# An antibody Fv against an Acidobacteriota DUF309 protein

The starting design is an antibody Fv that sits across two helices, and their adjoining loops, of a DUF309 domain-containing protein from Acidobacteriota. All structures and binding outcomes here are computer predictions, not measurements.

Target sequence: MNDSEFVRAVERCEFPKESFHHRDHIRLAWIYLRQCDRGEAERRMADTIRRFAAHHGVTDKYHETITLAWMRLVAHALAQAPDAALQDLVGRVPSLLDKNAIAEYYSDAVLQSDAAKSAWAEPDKRPLP

Starting design: VH: EVQLVESGGGLVQPGGSLRLSCAASEFNFDEFRMSWVRQAPGKGLEWVSVIDGVGKTYYADSVKGRFTISRDNSKNTLYLQMNSLRAEDTGVYYCARGLQSSIDYWGQGTLVTVSS VL: DIQMTQSPSSLSASVGDRVTITCQASQDVSILLNWYQQKPGKAPKLLIFDATNLLTGVPSRFSASGSGTDFTFTISSLQPEDIATYYCHQGFNSVSTFGQGTRLEIK

In silico complex, binder last:
């Protein structure tokens, strides 16, 4: 599935929920961050993930801080190698494919809070790059 | 290496029109937002316009209604149609590739001179 | 539009000096503030993105800090090749803006 087909499928909630993993989240972030400015990319990502979660009956799984923190991690890696294919980018920065890598920046207490789920929370362990 | 080559600058009278072009190569043009930034002689940088990867456009207040940014992804070309030109539009116009919040590559610029 | 006020407008310093340039935004731009170098007769070039992140290949004597409205750019030990005009730039929203620039010269 090419990038345009992938984005359309996710945005229309036609992409299979059972097949939508952390790697696909990272792929979507990478596409948006190349296509538009940072603010618009973040808005589209949040909107798309919320709609996808709502469509599949898992609205309570949406997490704003996690969503935006991964956007910042992908954005940093992308800015250092803007023309790299996604495979090369994740080869350079393998932690992008480790969904638990966010624990380097956030404690469980912050991540489990209602405040962090509903709005951006600053990292409490190490600053994001 | 990313390359951006501007053309179409020149001398024009106030009220006139020009169309700038930017030929892009060595990257996947359709996947990136593209900008125009200008610089009056001896002055600082002024952002002019941007078009994103899905075709949304934005303009500085100073050019809104007079300038139109567009792109032809099949030709890897960015355009700026400038109408109702004024003396204060004089400057070097840079084609620029946007990445998130920043501009990571710039062309060499093309000079636009608006004078009677 | 978000206004960017950069200071000083010009600066003269000796090789080896620490140089500091400031940039103030008229409203909160988070960390979405970038720094560019423009040498005479050349196009600008990105040095630092998102307030603090040094682009690969940029010398480590360059650094920057800040968030919100107040930002600083520092050259820890000025070199002759650093003669340029430096610009801050906010990319907080789709309508971006530049500071007016700081012209840096060697004494």
């Amino acid at each position: 599935m090419n990038d345009s087909e992938f984005v359309r499928a996710v945005e229309r909630c036609e992409f299979p929920k059972e097949s939508f993993h952390h790697r696909d989240h990272i792929r979507l972030a990478w596409i948006y961050l190349r296509q538009c400015d940072r603010g618009e990319a973040e808005r589209r990502m949040a909107d798309t993930i919320r709609r996808f979660a709502a469509h599949h009956g898992v609205t309570d799984k949406y997490h704003e801080t996690i969503t935006l923190a991964w956007m910042r991690l992908v954005a940093h890696a992308l800015a250092q190698a803007p023309d790299a294919a996604l495979q090369d980018l994740v080869g350079r920065v393998p932690s992008l494919l480790d969904k638990n890598a966010i624990a380097e920046y956030y404690s469980d207490a912050v991540l489990q809070s209602d405040a962090a789920k509903s709005a951006w929370a600053e990292p409490d362990k190490r600053p994001l790059p | 290496e990313v390359q951006l080559v501007e053309s179409g600058g020149g001398l024009v009278q106030p009220g006139g029109s020009l169309r700038l072009s930017c030929a892009a190569s060595e990257f996947n043009f359709d996947e990136f937002r593209m900008s125009w930034v200008r610089q009056a002689p001896g002055k600082g940088l002024e952002w002019v316009s941007v078009i994103d990867g899905v075709g949304k456009t934005y303009y500085a207040d100073s050019v809104k209604g007079r300038f139109t940014i567009s792109r032809d992804n099949s030709k890897n070309t960015l355009y700026l149609q400038m109408n109702s030109l004024r003396a204060e539009d004089t400057g070097v116009y840079y084609c620029a590739r946007g990445l998130q919040s920043s501009i990571d590559y710039w062309g060499q610029g093309t000079l636009v001179t608006v004078s009677s | 539009d978000i206004q960017m006020t950069q200071s000083p407008s010009s600066l003269s310093a000796s090789v080896g000096d620490r140089v500091t340039i400031t940039c103030q935004a008229s409203q909160d731009v988070s960390i979405l503030l970038n720094w560019y170098q423009q040498k005479p007769g050349k196009a600008p070039k990105l040095l630092i993105f998102d307030a603090t992140n040094l682009l690969t290949g940029v010398p480590s004597r360059f650094s920057a800090s800040g968030s919100g409205t107040d930002f600083t750019f520092t050259i820890s030990s000025l070199q002759p090749e650093d003669i340029a005009t430096y610009y801050c730039h906010q990319g907080f929203n789709s309508v971006s803006t530049f500071g007016q620039g700081t012209r840096l010269e060697i004494k």

Residues are numbered sequentially along each chain, not by an antibody scheme. In CDR-H3, heavy-chain Leu99 and Gln100 reach between the target's helices. The light chain covers target Arg72, His76, Ala79 and Gln80. Salt bridges join heavy-chain Glu31, Lys56 and Arg97 to target Arg34, Glu40 and Asp83, respectively, and light-chain Asp50 to target Arg38.

Each mutant is built on and compared with the working design, the best one so far.

## CDR-H1 and CDR-L3

Problem: What does heavy-chain E31Q do?

Solution: Predicted binding is essentially unchanged, and the working design stays. Glu31 forms a salt bridge with target Arg34 but lies near the like-charged Asp3. Neutral glutamine still hydrogen-bonds to Arg34, so the lost attraction and the relieved repulsion may roughly cancel.

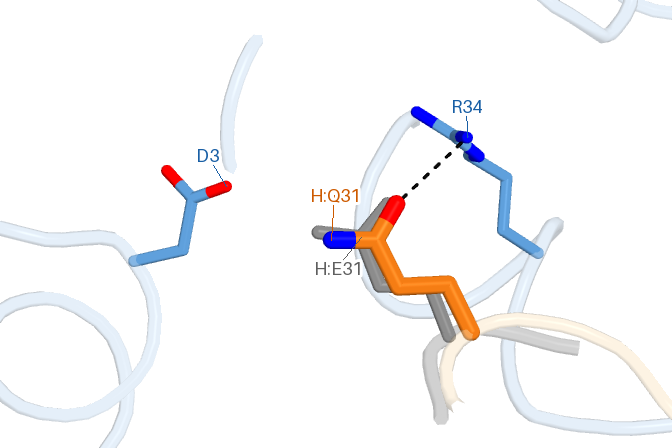
Heavy-chain E31Q beside target Asp3 and Arg34, with the old side chain gray, the new one orange and target residues blue. The close-ups each come from a single predicted structure, whose polar contacts are dashed; the text counts only contacts that most of the models share.

Problem: How does heavy-chain F27L + light-chain S94A fare?

Solution: The mutant is less likely to bind, by the model, and is dropped. It has no reliable pose. Phe27 only grazes target Asp83, though its ring may support CDR-H1. Ser94 hydrogen-bonds to target Asp37, which alanine's side chain cannot do. Either edit could be responsible.

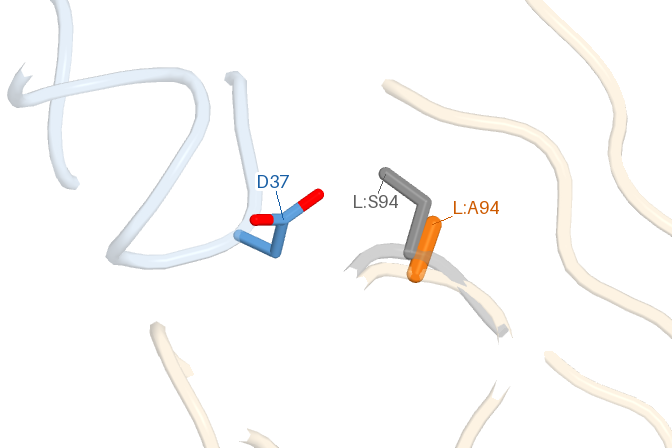
Light-chain S94A beside target Asp37.

## CDR-H3 and the neighbouring light chain

Problem: What follows from heavy-chain Q100T + S101T?

Solution: Predicted affinity decreases sharply, with no dependable placement, so neither edit is kept. Gln100 lies against target Leu33, Arg38 and Ala75 and hydrogen-bonds to the target backbone, while Ser101 just brushes Arg38. Threonine probably lacks glutamine's reach, although the second edit may contribute.

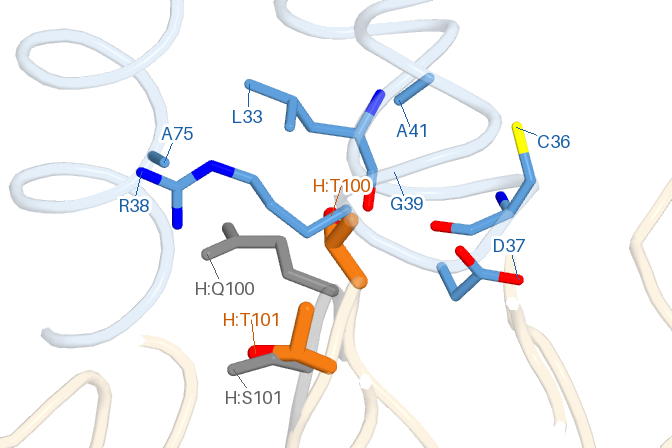
Heavy-chain Q100T + S101T laid onto the earlier pose, near target Leu33, Arg38 and Ala75.

Problem: What happens with light-chain F49N?

Solution: Predicted binding is much weaker, and the working design stands. Phe49 is a framework residue, yet its ring rests on target His76, Ala79 and Gln80. With small, polar asparagine the model cannot settle on a pose, suggesting that this helix face needs broad nonpolar cover.

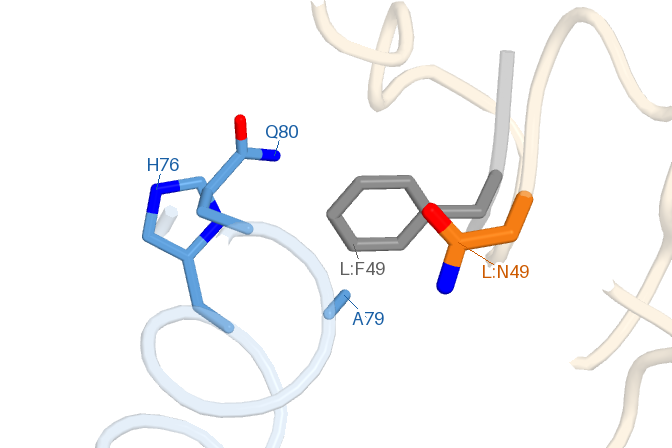
Light-chain F49N with target His76, Ala79 and Gln80.

Problem: What is the effect of heavy-chain L99P + S101A?

Solution: The modelled interaction gets far weaker, its geometry becomes uncertain, and the mutant is discarded. Leu99 nestles among target Arg34, Leu78, Ala79 and Pro82. Proline restricts the backbone and may distort CDR-H3, while alanine removes Ser101's hydroxyl.

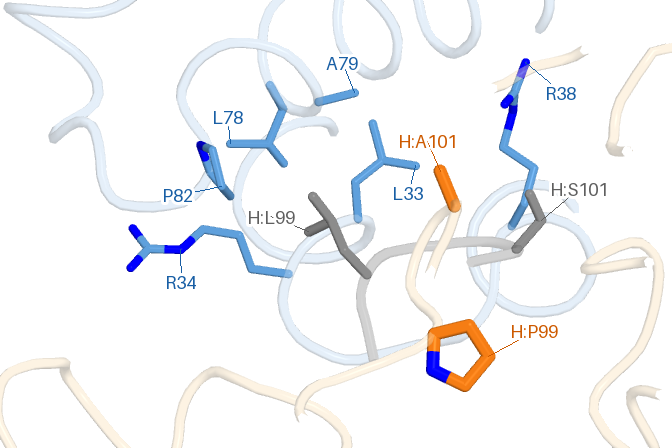
Heavy-chain L99P + S101A near target Arg34, Arg38, Leu78, Ala79 and Pro82.

Problem: And heavy-chain L99K + light-chain S94D?

Solution: Predicted binding is greatly reduced, no convincing pose emerges, and both edits are dropped. Lysine brings a positive charge to Leu99's largely nonpolar site beside target Arg34. Aspartate puts a negative charge where Ser94 bonds to target Asp37. Either mismatch could explain the loss.

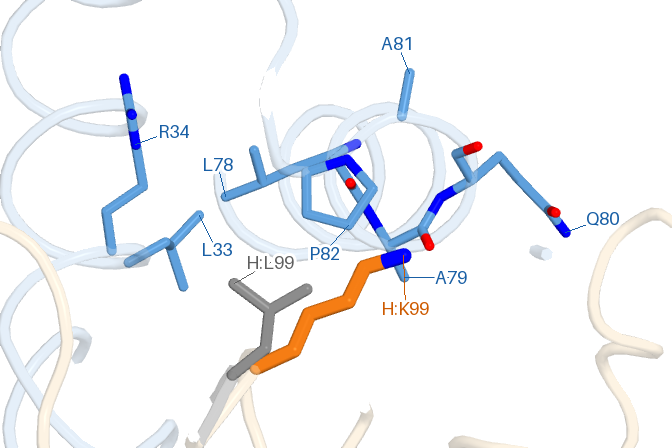
Heavy-chain L99K laid onto the earlier pose, near target Arg34, Leu78, Ala79 and Pro82.

Problem: What does heavy-chain S102I change?

Solution: Predicted binding is much stronger, and this mutant becomes the working design. Ser102 has no consistent target contact, and isoleucine only skims Ala79, which hardly explains the gain. Nearby, heavy-chain Gln100 shifts a backbone hydrogen bond from target Arg38 to Leu33, and Ser101 gains one to Arg38's backbone. The bulkier, branched side chain may hold the loop in a better-fitting shape.

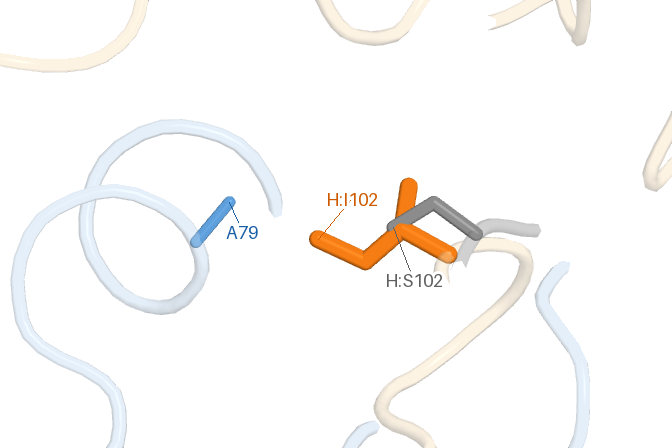
Heavy-chain S102I beside target Ala79.

Problem: What comes of heavy-chain R97G + S101V?

Solution: The mutant is far less likely to bind, by the model, and is set aside without a trustworthy pose. Glycine gives up Arg97's salt bridge to target Asp83 and may loosen the loop. Valine lacks the hydroxyl with which Ser101 bonds to Arg38's backbone. The two losses cannot be separated.

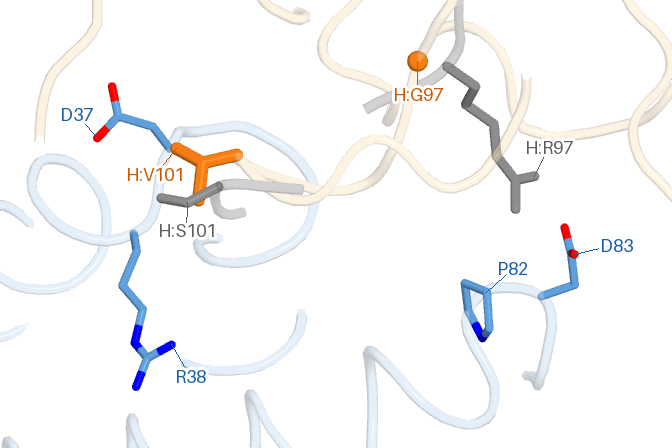
Heavy-chain R97G + S101V laid onto the earlier pose, near target Arg38 and Asp83.

Problem: How does heavy-chain L99V + light-chain I31Y compare?

Solution: Predicted affinity increases, and both edits join the working design. Valine loses leucine's contact with target Arg34 but keeps Leu78 and Pro82, staying nonpolar without proline's backbone constraint. Tyrosine retains isoleucine's contact with target Arg72 and adds a hydrogen bond to Arg38. That bond plausibly helps, but neither edit is tested alone.

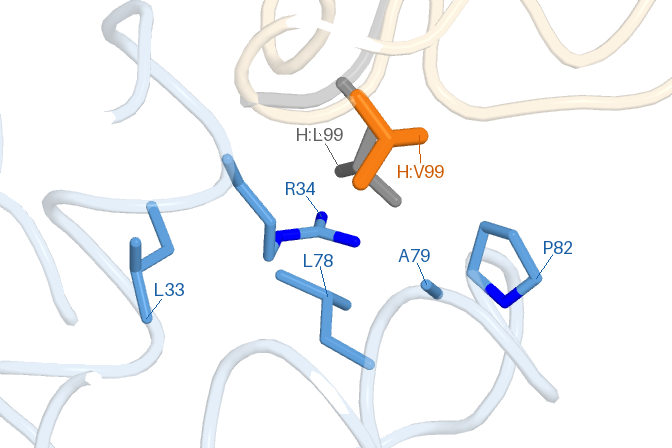
Heavy-chain L99V near target Arg34, Leu78 and Pro82.

## The surrounding loops and framework

Problem: What results from heavy-chain G53A + light-chain F49M?

Solution: Predicted binding is much weaker, so the working design is retained. Alanine keeps Gly53's backbone hydrogen bond to target Gln35 and adds some packing there. Methionine reaches only target Ala79, whereas Phe49 also covers His76 and Gln80. Light-chain Leu54 and Leu55 lose hold of Gln80 too. Together with F49N, this suggests that the flat ring matters beyond being nonpolar.

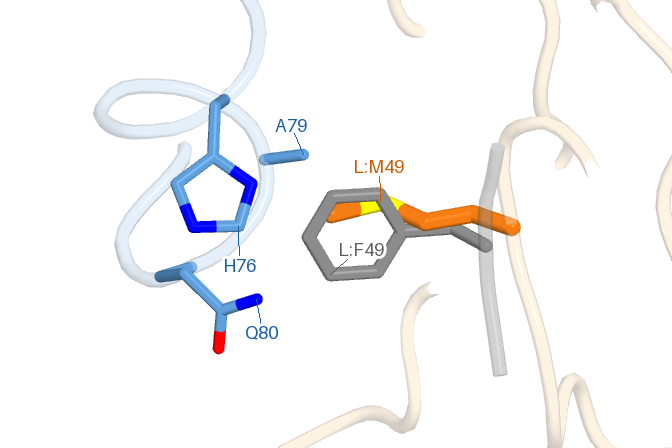
Light-chain F49M with target His76, Ala79 and Gln80.

Problem: What about heavy-chain E31M + R97Q?

Solution: Predicted affinity falls steeply, and the mutant is not kept. The salt bridges to target Arg34 and Asp83 both disappear, and the Fv adopts a different pose. Met31 now meets target Arg50, Arg51 and Ala54, while Gln97 has no lasting contact. Since E31Q shows that Glu31's charge is dispensable, the cause may be losing Arg97, losing polarity at position 31, or both.

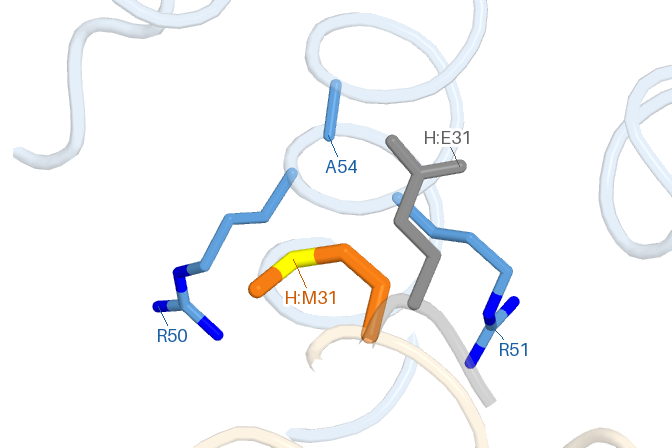
Heavy-chain E31M with target Arg50, Arg51 and Ala54, the old binder laid onto the new pose.

Problem: Where does light-chain L32M + L55V lead?

Solution: The modelled interaction gets much weaker, and both edits are dropped. Methionine lies against target Arg38 as Leu32 does, but the shorter valine loses Leu55's contact with Gln80. Light-chain Phe49 and Asn53 come away from target His76, and heavy-chain Ser101 loses its bond to Arg38. The light chain seems to sit less snugly, through either edit or both.

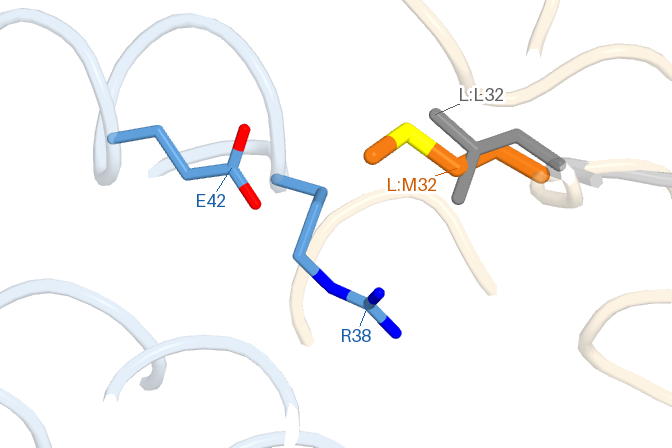
Light-chain L32M near target Arg38 and Glu42.

Problem: What do light-chain T56I + S96T do together?

Solution: Predicted binding is improved, making this the working design. Isoleucine keeps Thr56's backbone hydrogen bond to target Gln80 and replaces the side-chain bond with packing. Neither serine nor threonine at position 96 steadily touches the target. Heavy-chain Phe32 and Gln100 gain contacts while heavy-chain Arg33 and Gly53 lose some, so the benefit may reflect a small repositioning that cannot be assigned to one edit.

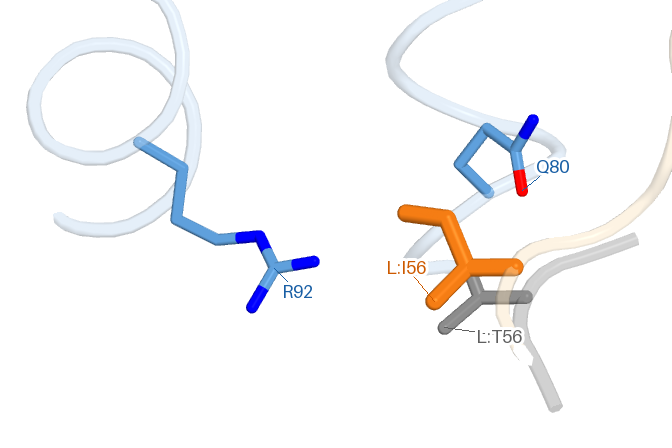
Light-chain T56I near target Gln80 and Arg92.

Problem: What is the outcome of heavy-chain D104K + light-chain Y31G?

Solution: Predicted binding is weaker, and the working design holds. Lysine preserves Asp104's contact with target Pro82 and adds a hydrogen bond to Gln80's backbone. Glycine forfeits Tyr31's contacts with target Arg38 and Arg72. That loss may outweigh the new bond, though the charge reversal could itself be costly.

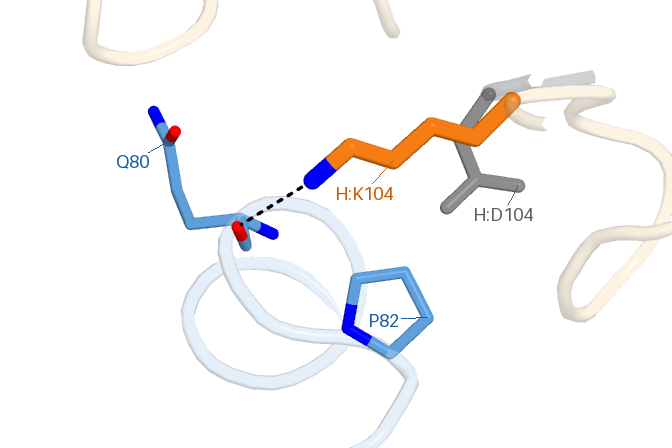
Heavy-chain D104K with target Gln80 and Pro82.

## The whole complex

The best design carries heavy-chain L99V + S102I and light-chain I31Y + T56I + S96T. Its predicted binding is far stronger than the starting design's, and its interface is modelled with confidence.

Final design: VH: EVQLVESGGGLVQPGGSLRLSCAASEFNFDEFRMSWVRQAPGKGLEWVSVIDGVGKTYYADSVKGRFTISRDNSKNTLYLQMNSLRAEDTGVYYCARGVQSIIDYWGQGTLVTVSS VL: DIQMTQSPSSLSASVGDRVTITCQASQDVSYLLNWYQQKPGKAPKLLIFDATNLLIGVPSRFSASGSGTDFTFTISSLQPEDIATYYCHQGFNSVTTFGQGTRLEIK

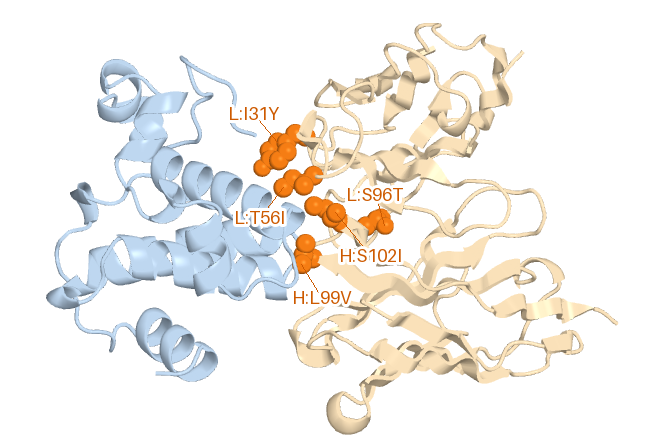
The final complex, with the target pale blue, the binder pale orange and side chains that differ from the start as orange spheres.

## What this target wants

The predictions favor surrounding target Arg38 with an acid at light-chain 50, leucine at light-chain 32 and tyrosine at light-chain 31, which also reaches Arg72. Along the helix bearing target His76 and Gln80, they favor an aromatic ring at light-chain 49 and nonpolar side chains at 55 and 56. A small hydroxyl-bearing residue at light-chain 94 suits target Asp37.

In the heavy chain, the preferred pattern is arginine at 97 for target Asp83, a compact aliphatic residue at 99 for Leu78, glutamine at 100, serine at 101 and isoleucine at 102, the clearest single gain. Heavy-chain 31 accepts glutamate or glutamine opposite target Arg34.

The clearest thing to avoid is a small polar residue in place of light-chain Phe49. Paired edits also caution against proline or charge at heavy-chain 99, shortening heavy-chain Gln100, removing heavy-chain Arg97, placing an acid beside target Asp37, and trimming light-chain Tyr31 or Leu55.